Designing a minibinder against the PH domain of roco6

Our target is the PH domain of roco6, a probable serine/threonine-protein kinase from Dictyostelium discoideum. The site we are looking at spans an exposed strand edge, nearby loops and a helix.

Here is the target: SGTKSDFITKKGRGGSTFGRKSWRLRWFVLSRFDKTLKYYSKQTDKEPSCSLILEGAWLEEISPPGYKVSLHLIHPEKRTMEMEFKSESEKSSWLTAINRVIN

And here is our starting minibinder, 82 residues long: MLRARYRFIDADGREQTQTAEQLNDDPIAATFAVLDAAGNVLIRIIGPRRTERELADFIAQRIRFTERGGRATEIEVEEFAA

Predicted starting complex, target first:
């Protein structure tokens, strides 16, 4: 199929009185059909909490490598998403899939 | 593989020099190490394989984004064999 989906932990946009961000588990759906990355608060939700068209985006890994198993998705006109993965293998799989959609 | 050296004025008004050096030639996930003037790796960038012009344009865009409107100058891109 043209989609990839799974739960991924991402850094939240803030939600406390002091704007403190926290890490949240979200259902992510990547689609080659419309070149988007969406996430939902629950897998069963009908509407995404966020939908990002990937044109113009890129991925970054913060140095030093290995501190966290993470990827940062940067879209200069829209937003940044900070994602944390359970393993290097899971990160690699998502990295490849996302870059295929961006290209 | 490509290597770019460039200067820019950072968000604090200070002149900085960086090098973006390609680490692999993966058609889907080309990786560039961004090095400061001392040779420390600051970050790795993953994205599509780029031509010299595309890399220069990307560098300008990235600096503008990361340095609050900063402008990269003297972007010199060269091809090298790994």
């Amino acid at each position: 199929s043209g989609t990839k989906s799974d739960f991924i932990t991402k850094k939240g946009r803030g939600g406390s009185t002091f704007g403190r961000k926290s890490w949240r588990l979200r259902w992510f759906v990547l689609s080659r059909f419309d070149k988007t990355l969406k996430y939902y608060s629950k897998q069963t939700d009908k509407e995404p909490s966020c939908s990002l068209i990937l044109e113009g985006a890129w991925l970054e890994e913060i140095s030093p490598p290995g501190y966290k198993v993470s990827l940062h998705l940067i879209h200069p006109e829209k937003r940044t998403m900070e994602m944390e993965f359970k393993s290097e293998s899971e990160k690699s799989s998502w990295l490849t899939a996302i870059n295929r959609v961006i290209n | 593989m490509l290597r770019a050296r460039y200067r820019f004025i950072d968000a604090d008004g200070r002149e900085q020099t960086q090098t973006a050096e390609q680490l692999n030639d993966d058609p889907i996930a080309a990786t560039f190490a961004v090095l400061d003037a001392a040779g420390n790796v600051l970050i790795r960038i993953i994205g599509p394989r780029r031509t010299e012009r595309e890399l220069a344009d990307f560098i300008a865009q990235r600096i503008r984004f990361t340095e609050r409107g900063g402008r990269a100058t003297e972007i010199e891109v060269e091809e090298f064999a790994a």

The binder's fourth strand pairs with the target's strand at Leu59 and Glu61. Its first helix lies over the target's Trp58, Glu60, Ile74 and Pro76, and a loop meets the target's helix around Asn99.

All structures and binding effects here are model predictions, so please don't take them as experimental findings. Each variant carries one substitution in the binder and is compared with the parent, the best design so far.

If you change Arg44 to Lys, predicted binding stays put. This strand residue keeps its backbone hydrogen bond to the target's Glu61 but loses the packing and salt bridge there. That particular bridge seems dispensable, at least while the positive charge remains.

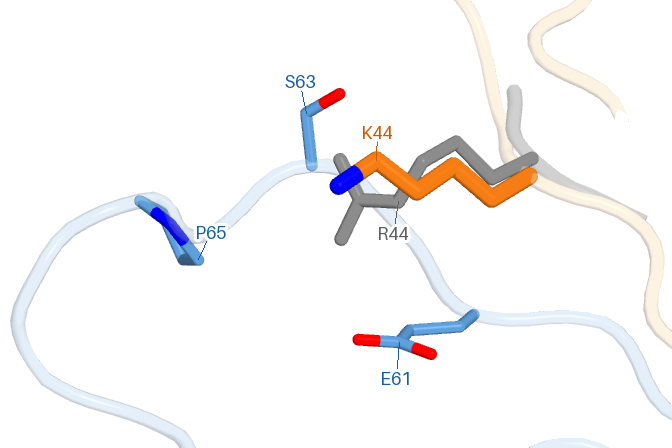
Arg44 to Lys near the target's Glu61 and Ser63, with the old side chain in gray, the new one in orange and target residues in blue. Dashes in these pictures mark polar contacts in a single prediction; the description keeps to bonds found in a majority of the models.

If Gly47 to Thr is introduced, the predicted verdict is no change. Either residue, on the same strand, only grazes the target's Asn99. The binder's Ile28 gains a backbone hydrogen bond to Asn99 while its Ile43 leaves the target's Ile62, perhaps an even trade.

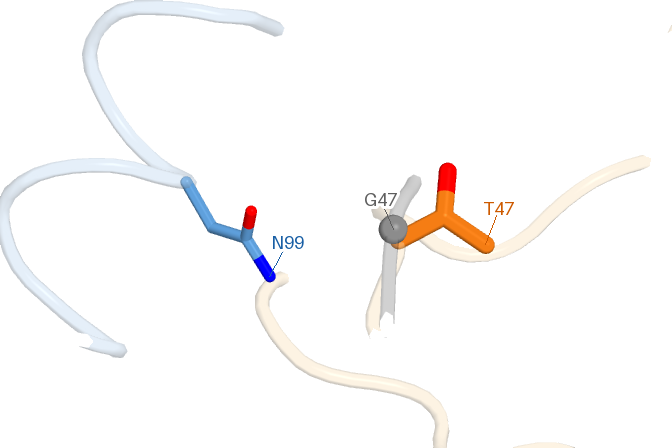
Gly47 to Thr beside the target's Asn99.

With Arg62 to Asn, in the binder's helix, modelled binding comes out weaker than the parent's. Asparagine still packs on the target's Trp58 but, short and neutral, cannot keep the salt bridge to Glu60. The binder's Ile46 also loses Glu60, and its Phe65 loses Ile74 and Pro76, so the bridge may help seat the helix.

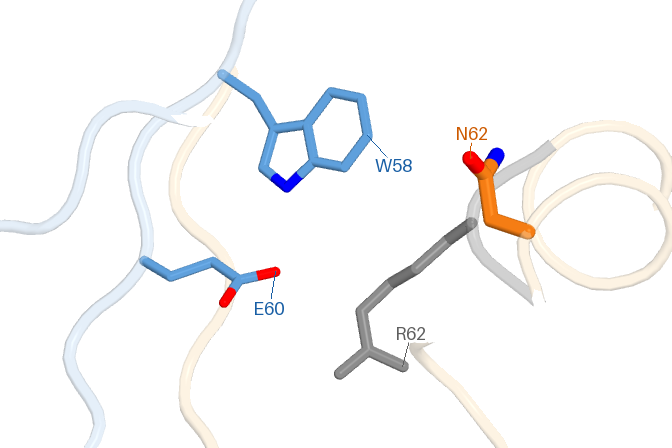
Arg62 to Asn with the target's Trp58 and Glu60.

We try Phe65 to Ala, further along that helix, and binding holds steady in the model. The ring covered the target's Ile74 and Pro76; alanine reaches only Pro76, and the binder's Ile43 slips off Ile62. Apparently the ring contributes little overall.

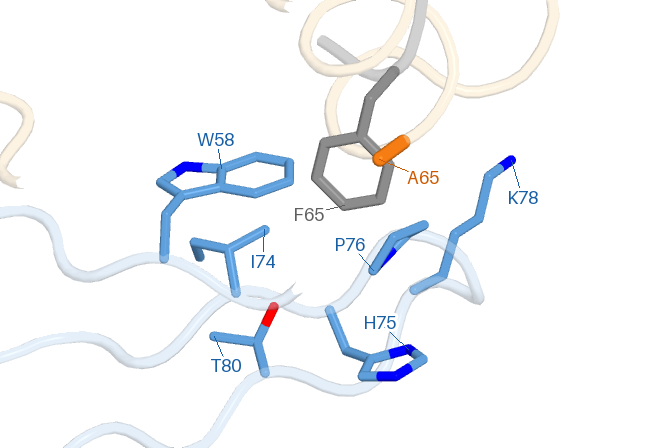
Phe65 to Ala near the target's Trp58, Ile74 and Pro76.

Computed against the parent, Phe58 to Trp is negative for binding. The binder's helical phenylalanine packs against the target's Trp58, which happens to share its number. With the larger ring there is no reliable placement of the binder, so crowding is only a guess.

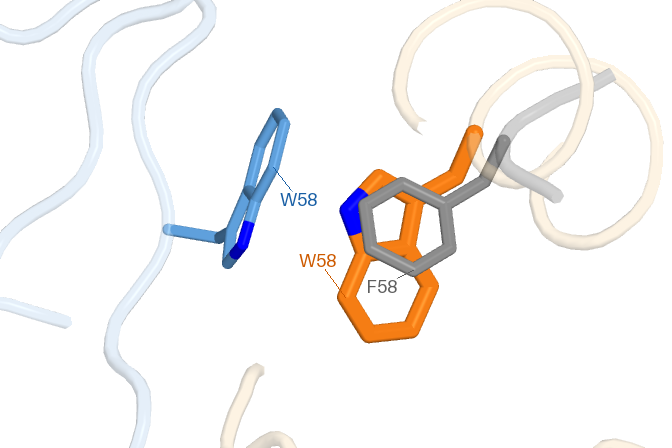
The binder's Phe58 to Trp beside the target's Trp58.

The model says Phe58 to Tyr greatly weakens the interface. Again we get no trustworthy complex to compare with the original packing on the target's Trp58. Tyrosine adds just a hydroxyl, which may lack room or a hydrogen-bonding partner here.

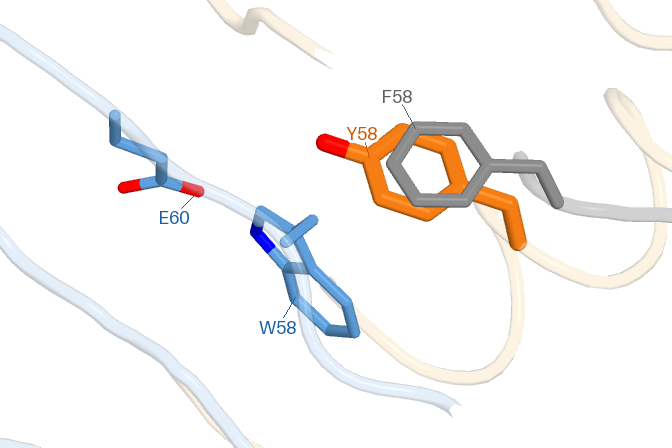
Phe58 to Tyr near the target's Trp58 and Glu60.

If you change Arg62 to Ile, predicted binding goes down. The model cannot settle on a bound arrangement. Isoleucine, like asparagine, lacks the reach and charge to pair with the target's Glu60, which suggests that a hydrophobic neighbor for Trp58 is not enough.

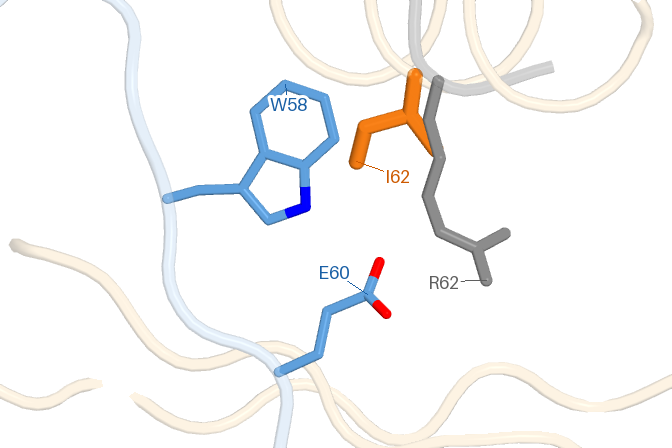
Arg62 to Ile with the target's Trp58 and Glu60.

If Phe65 to Tyr is introduced, we expect no real change in binding. Tyrosine keeps the target's Ile74 and Pro76, adds packing on Trp58 and hydrogen-bonds to Thr80, while the binder's Ile43 loses Ile62. Notice that extra contacts need not improve the prediction.

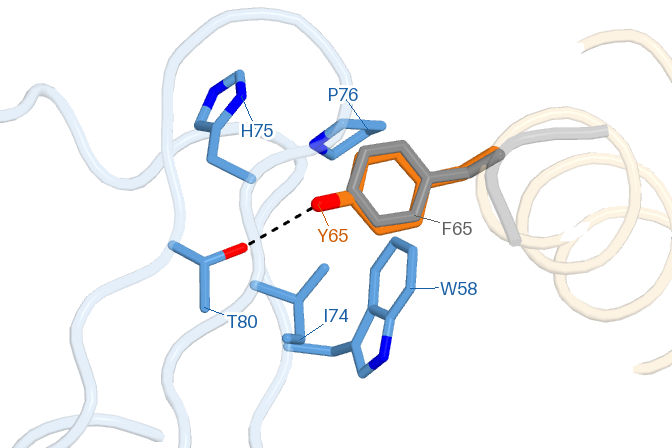
Phe65 to Tyr among the target's Trp58, Ile74, Pro76 and Thr80.

With Ile28 to Asp, modelled binding comes out about equal to the parent's. This loop isoleucine packed on the target's Asn99 and Arg100, with a backbone hydrogen bond to Asn103. Aspartate keeps only Arg100, now with a salt bridge, and the binder's Pro27 takes over the bond to Asn103. The gains plausibly offset the losses.

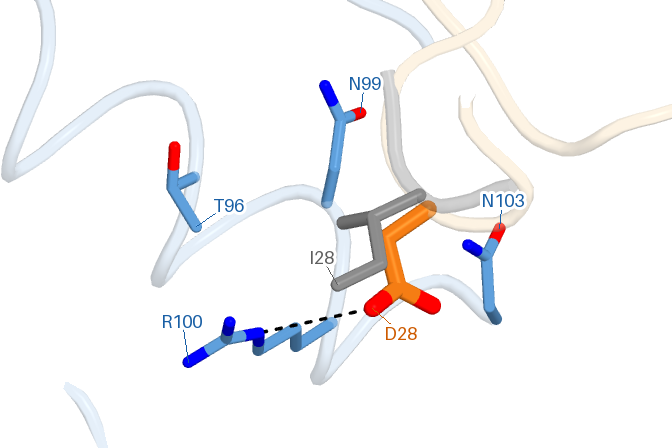
Ile28 to Asp near the target's Asn99, Arg100 and Asn103.

We try Arg44 to Asp, and binding drops in the model. Arginine formed a salt bridge with the target's Glu61; aspartate yields no convincing complex. Since lysine was tolerated, a likely reason is repulsion from placing one acid beside another.

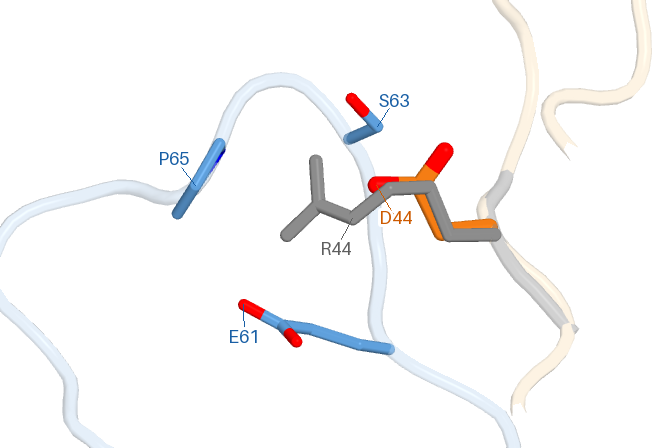
Arg44 to Asp near the target's Glu61 and Ser63.

Computed against the parent, Pro48 to Ser is flat for binding. Proline, on the fourth strand, packed on the target's Asn103. Serine keeps that contact and adds side-chain and backbone hydrogen bonds, which may merely replace bonds to water.

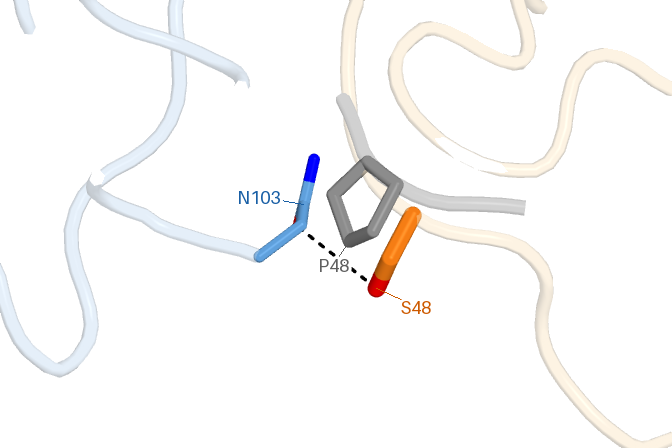
Pro48 to Ser beside the target's Asn103.

The model says Phe65 to Ile strengthens the interface. Isoleucine gives up the target's Ile74, keeps Pro76 and picks up Trp58, while the binder's Ile45 now packs on Glu60. Tyrosine also reached Trp58 without benefit, so the compact, branched shape may be what helps. This variant becomes the parent.

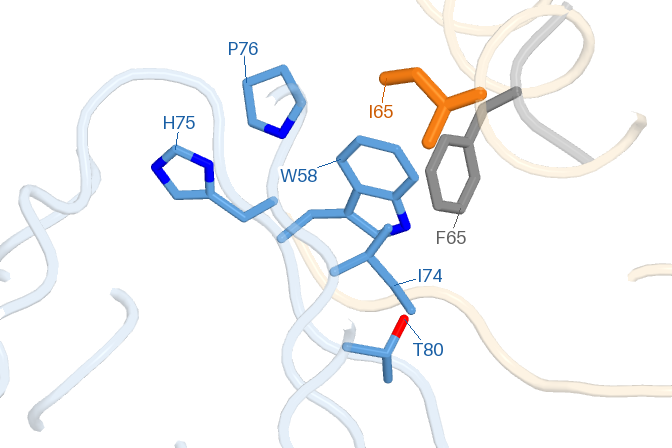
Phe65 to Ile near the target's Trp58, Ile74 and Pro76.

If you now change Ile43 to Leu, predicted binding goes up. Both strand residues pack on the target's Ile62, so the contacts don't explain the gain, though moving the branch point may improve the fit. We carry Leu43 forward alongside Ile65.

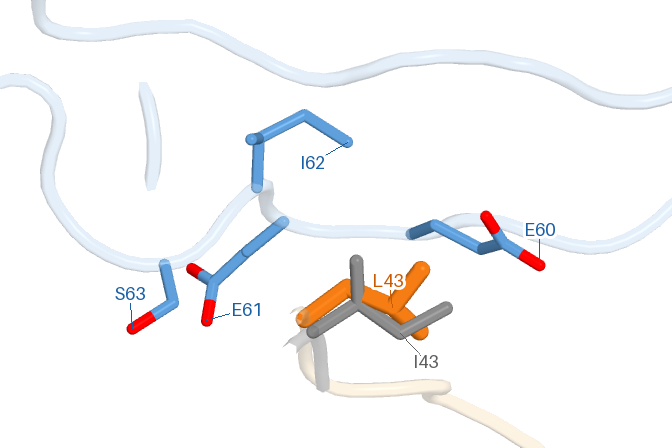
Ile43 to Leu beside the target's Glu60, Glu61, Ile62 and Ser63.

If Ile65 to Tyr is introduced, the predicted verdict is impairment. Tyrosine keeps the target's Trp58 and Pro76 and again reaches Ile74 and Thr80, but the binder's Leu42 loses a backbone hydrogen bond to Ser63. The ring may disturb the strand pairing. This fits what we saw earlier, when tyrosine only matched phenylalanine and isoleucine beat it.

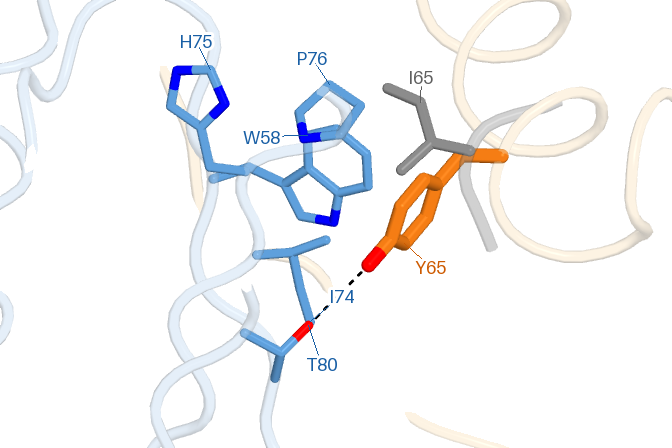
Ile65 to Tyr among the target's Trp58, Ile74, Pro76 and Thr80.

With Ala29 to Ser, on the binder's third strand, modelled binding comes out stronger than the parent's. Alanine just brushed the target's Leu95 and Asn99, whereas serine hydrogen-bonds to Asn99. That bond seems to outweigh the packing lost by the binder's Ile28 on Asn99, Ile46 on Glu60 and Pro48 on Asn103. Ser29 joins the parent.

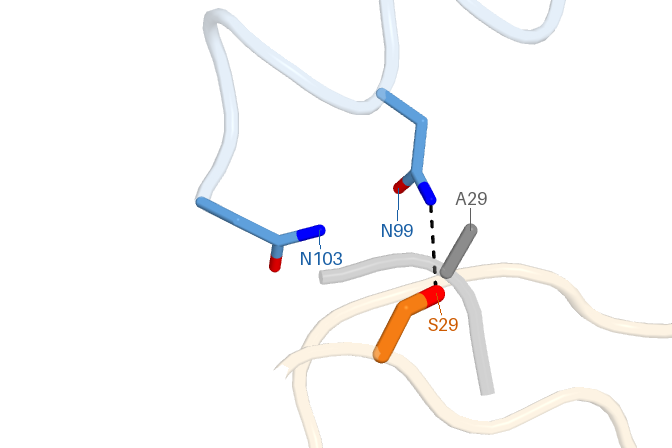
Ala29 to Ser near the target's Asn99 and Asn103, with the old binder laid onto the new pose.

We try Arg44 to Phe, and binding drops in the model. In this parent, arginine holds the target's Glu61 only through the backbone. Phenylalanine keeps that bond and even adds packing, so lost contacts are not the explanation. Taken with lysine and aspartate, this suggests that positive charge near Glu61 helps even without a salt bridge.

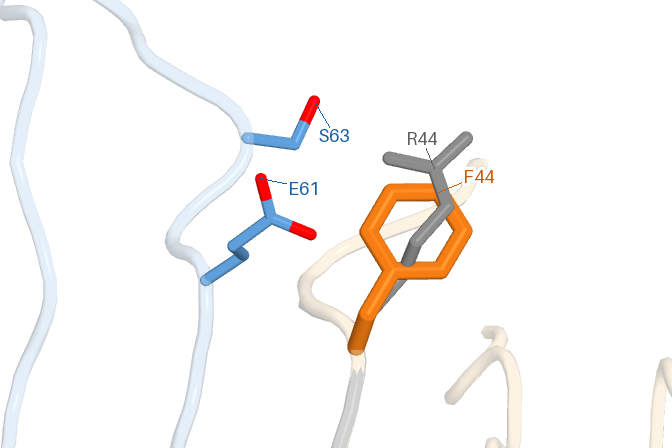
Arg44 to Phe near the target's Glu61 and Ser63.

Computed against the parent, Pro48 to Ile is negative for binding. Proline by now only skims the target's Ile102 and Asn103. Isoleucine finds no lasting contact, and the binder's Ile28 loses its packing on Asn103. Since serine was tolerated in an earlier parent, this corner may prefer small residues.

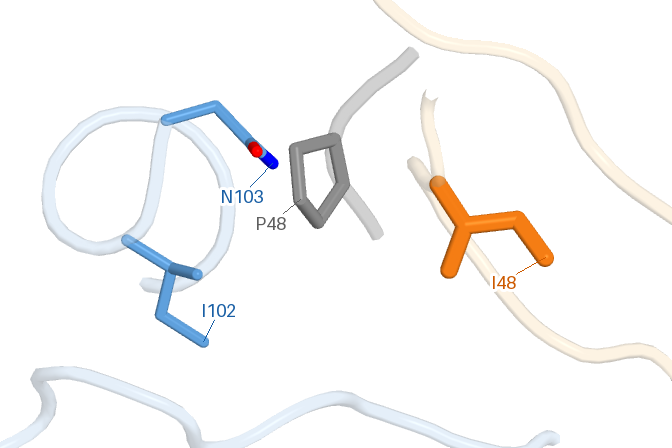
Pro48 to Ile near the target's Ile102 and Asn103.

The model says Ile45 to Phe greatly weakens the interface. Isoleucine packed on the target's Glu60, while the ring makes only glancing contact with Trp58, Leu59 and Glu60, and the binder's Ile28 loses Asn103. Bulk in the middle of the paired strand probably spoils the fit.

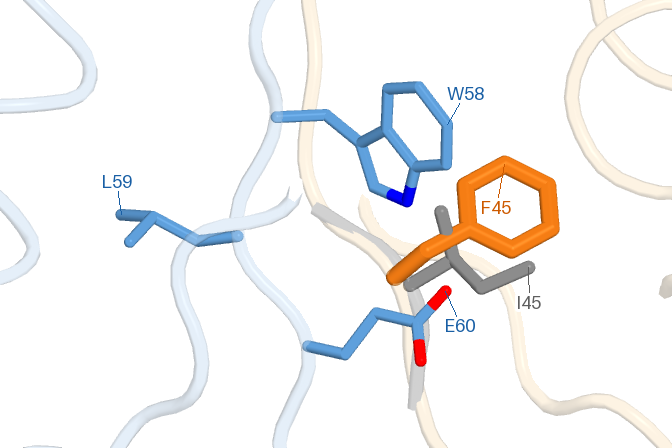
Ile45 to Phe near the target's Trp58, Leu59 and Glu60.

So the best design combines Ala29 to Ser, Ile43 to Leu and Phe65 to Ile. It is predicted to bind far better than the starting design, with a confidently modelled interface.

Here is its sequence: MLRARYRFIDADGREQTQTAEQLNDDPISATFAVLDAAGNVLLRIIGPRRTERELADFIAQRIRITERGGRATEIEVEEFAA

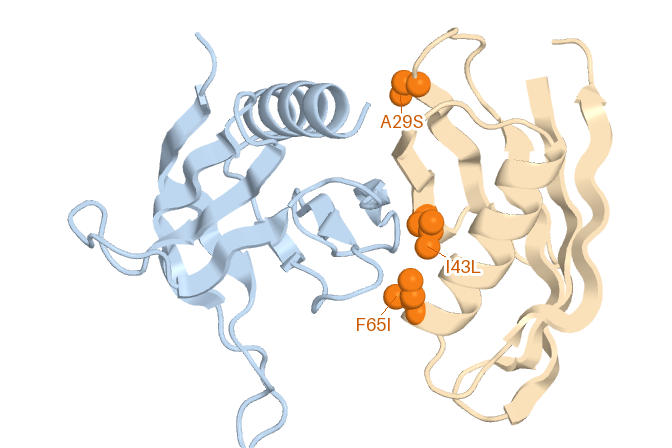
The whole final complex, with the target in pale blue, the binder in pale orange and the side chains that differ from the start as orange spheres.

What, then, does this target want? The predictions favor a paired strand, with the backbones of the binder's Leu42, Arg44 and Ile46 bonded to the target's Ser63, Glu61 and Leu59, and Ile46 also packing on Leu95. Along that strand they favor Leu43 against the target's Ile62, a positive side chain at binder position 44, and Ile45 against the target's Glu60.

Around the target's Trp58, they favor the binder's Phe58, its Arg62 bridging to Glu60, and a compact Ile65 that also reaches Pro76. At the target's helix, they favor a small hydroxyl at binder position 29 for Asn99, while positions 28 and 47 tolerated the substitutions we saw.

On the binder, the predictions argue against aspartate or phenylalanine at 44, isoleucine at 48, losing the arginine at 62 and trading Ile65 for a ring. Above all, they argue against phenylalanine at 45 and tyrosine at 58, where tryptophan also fares worse.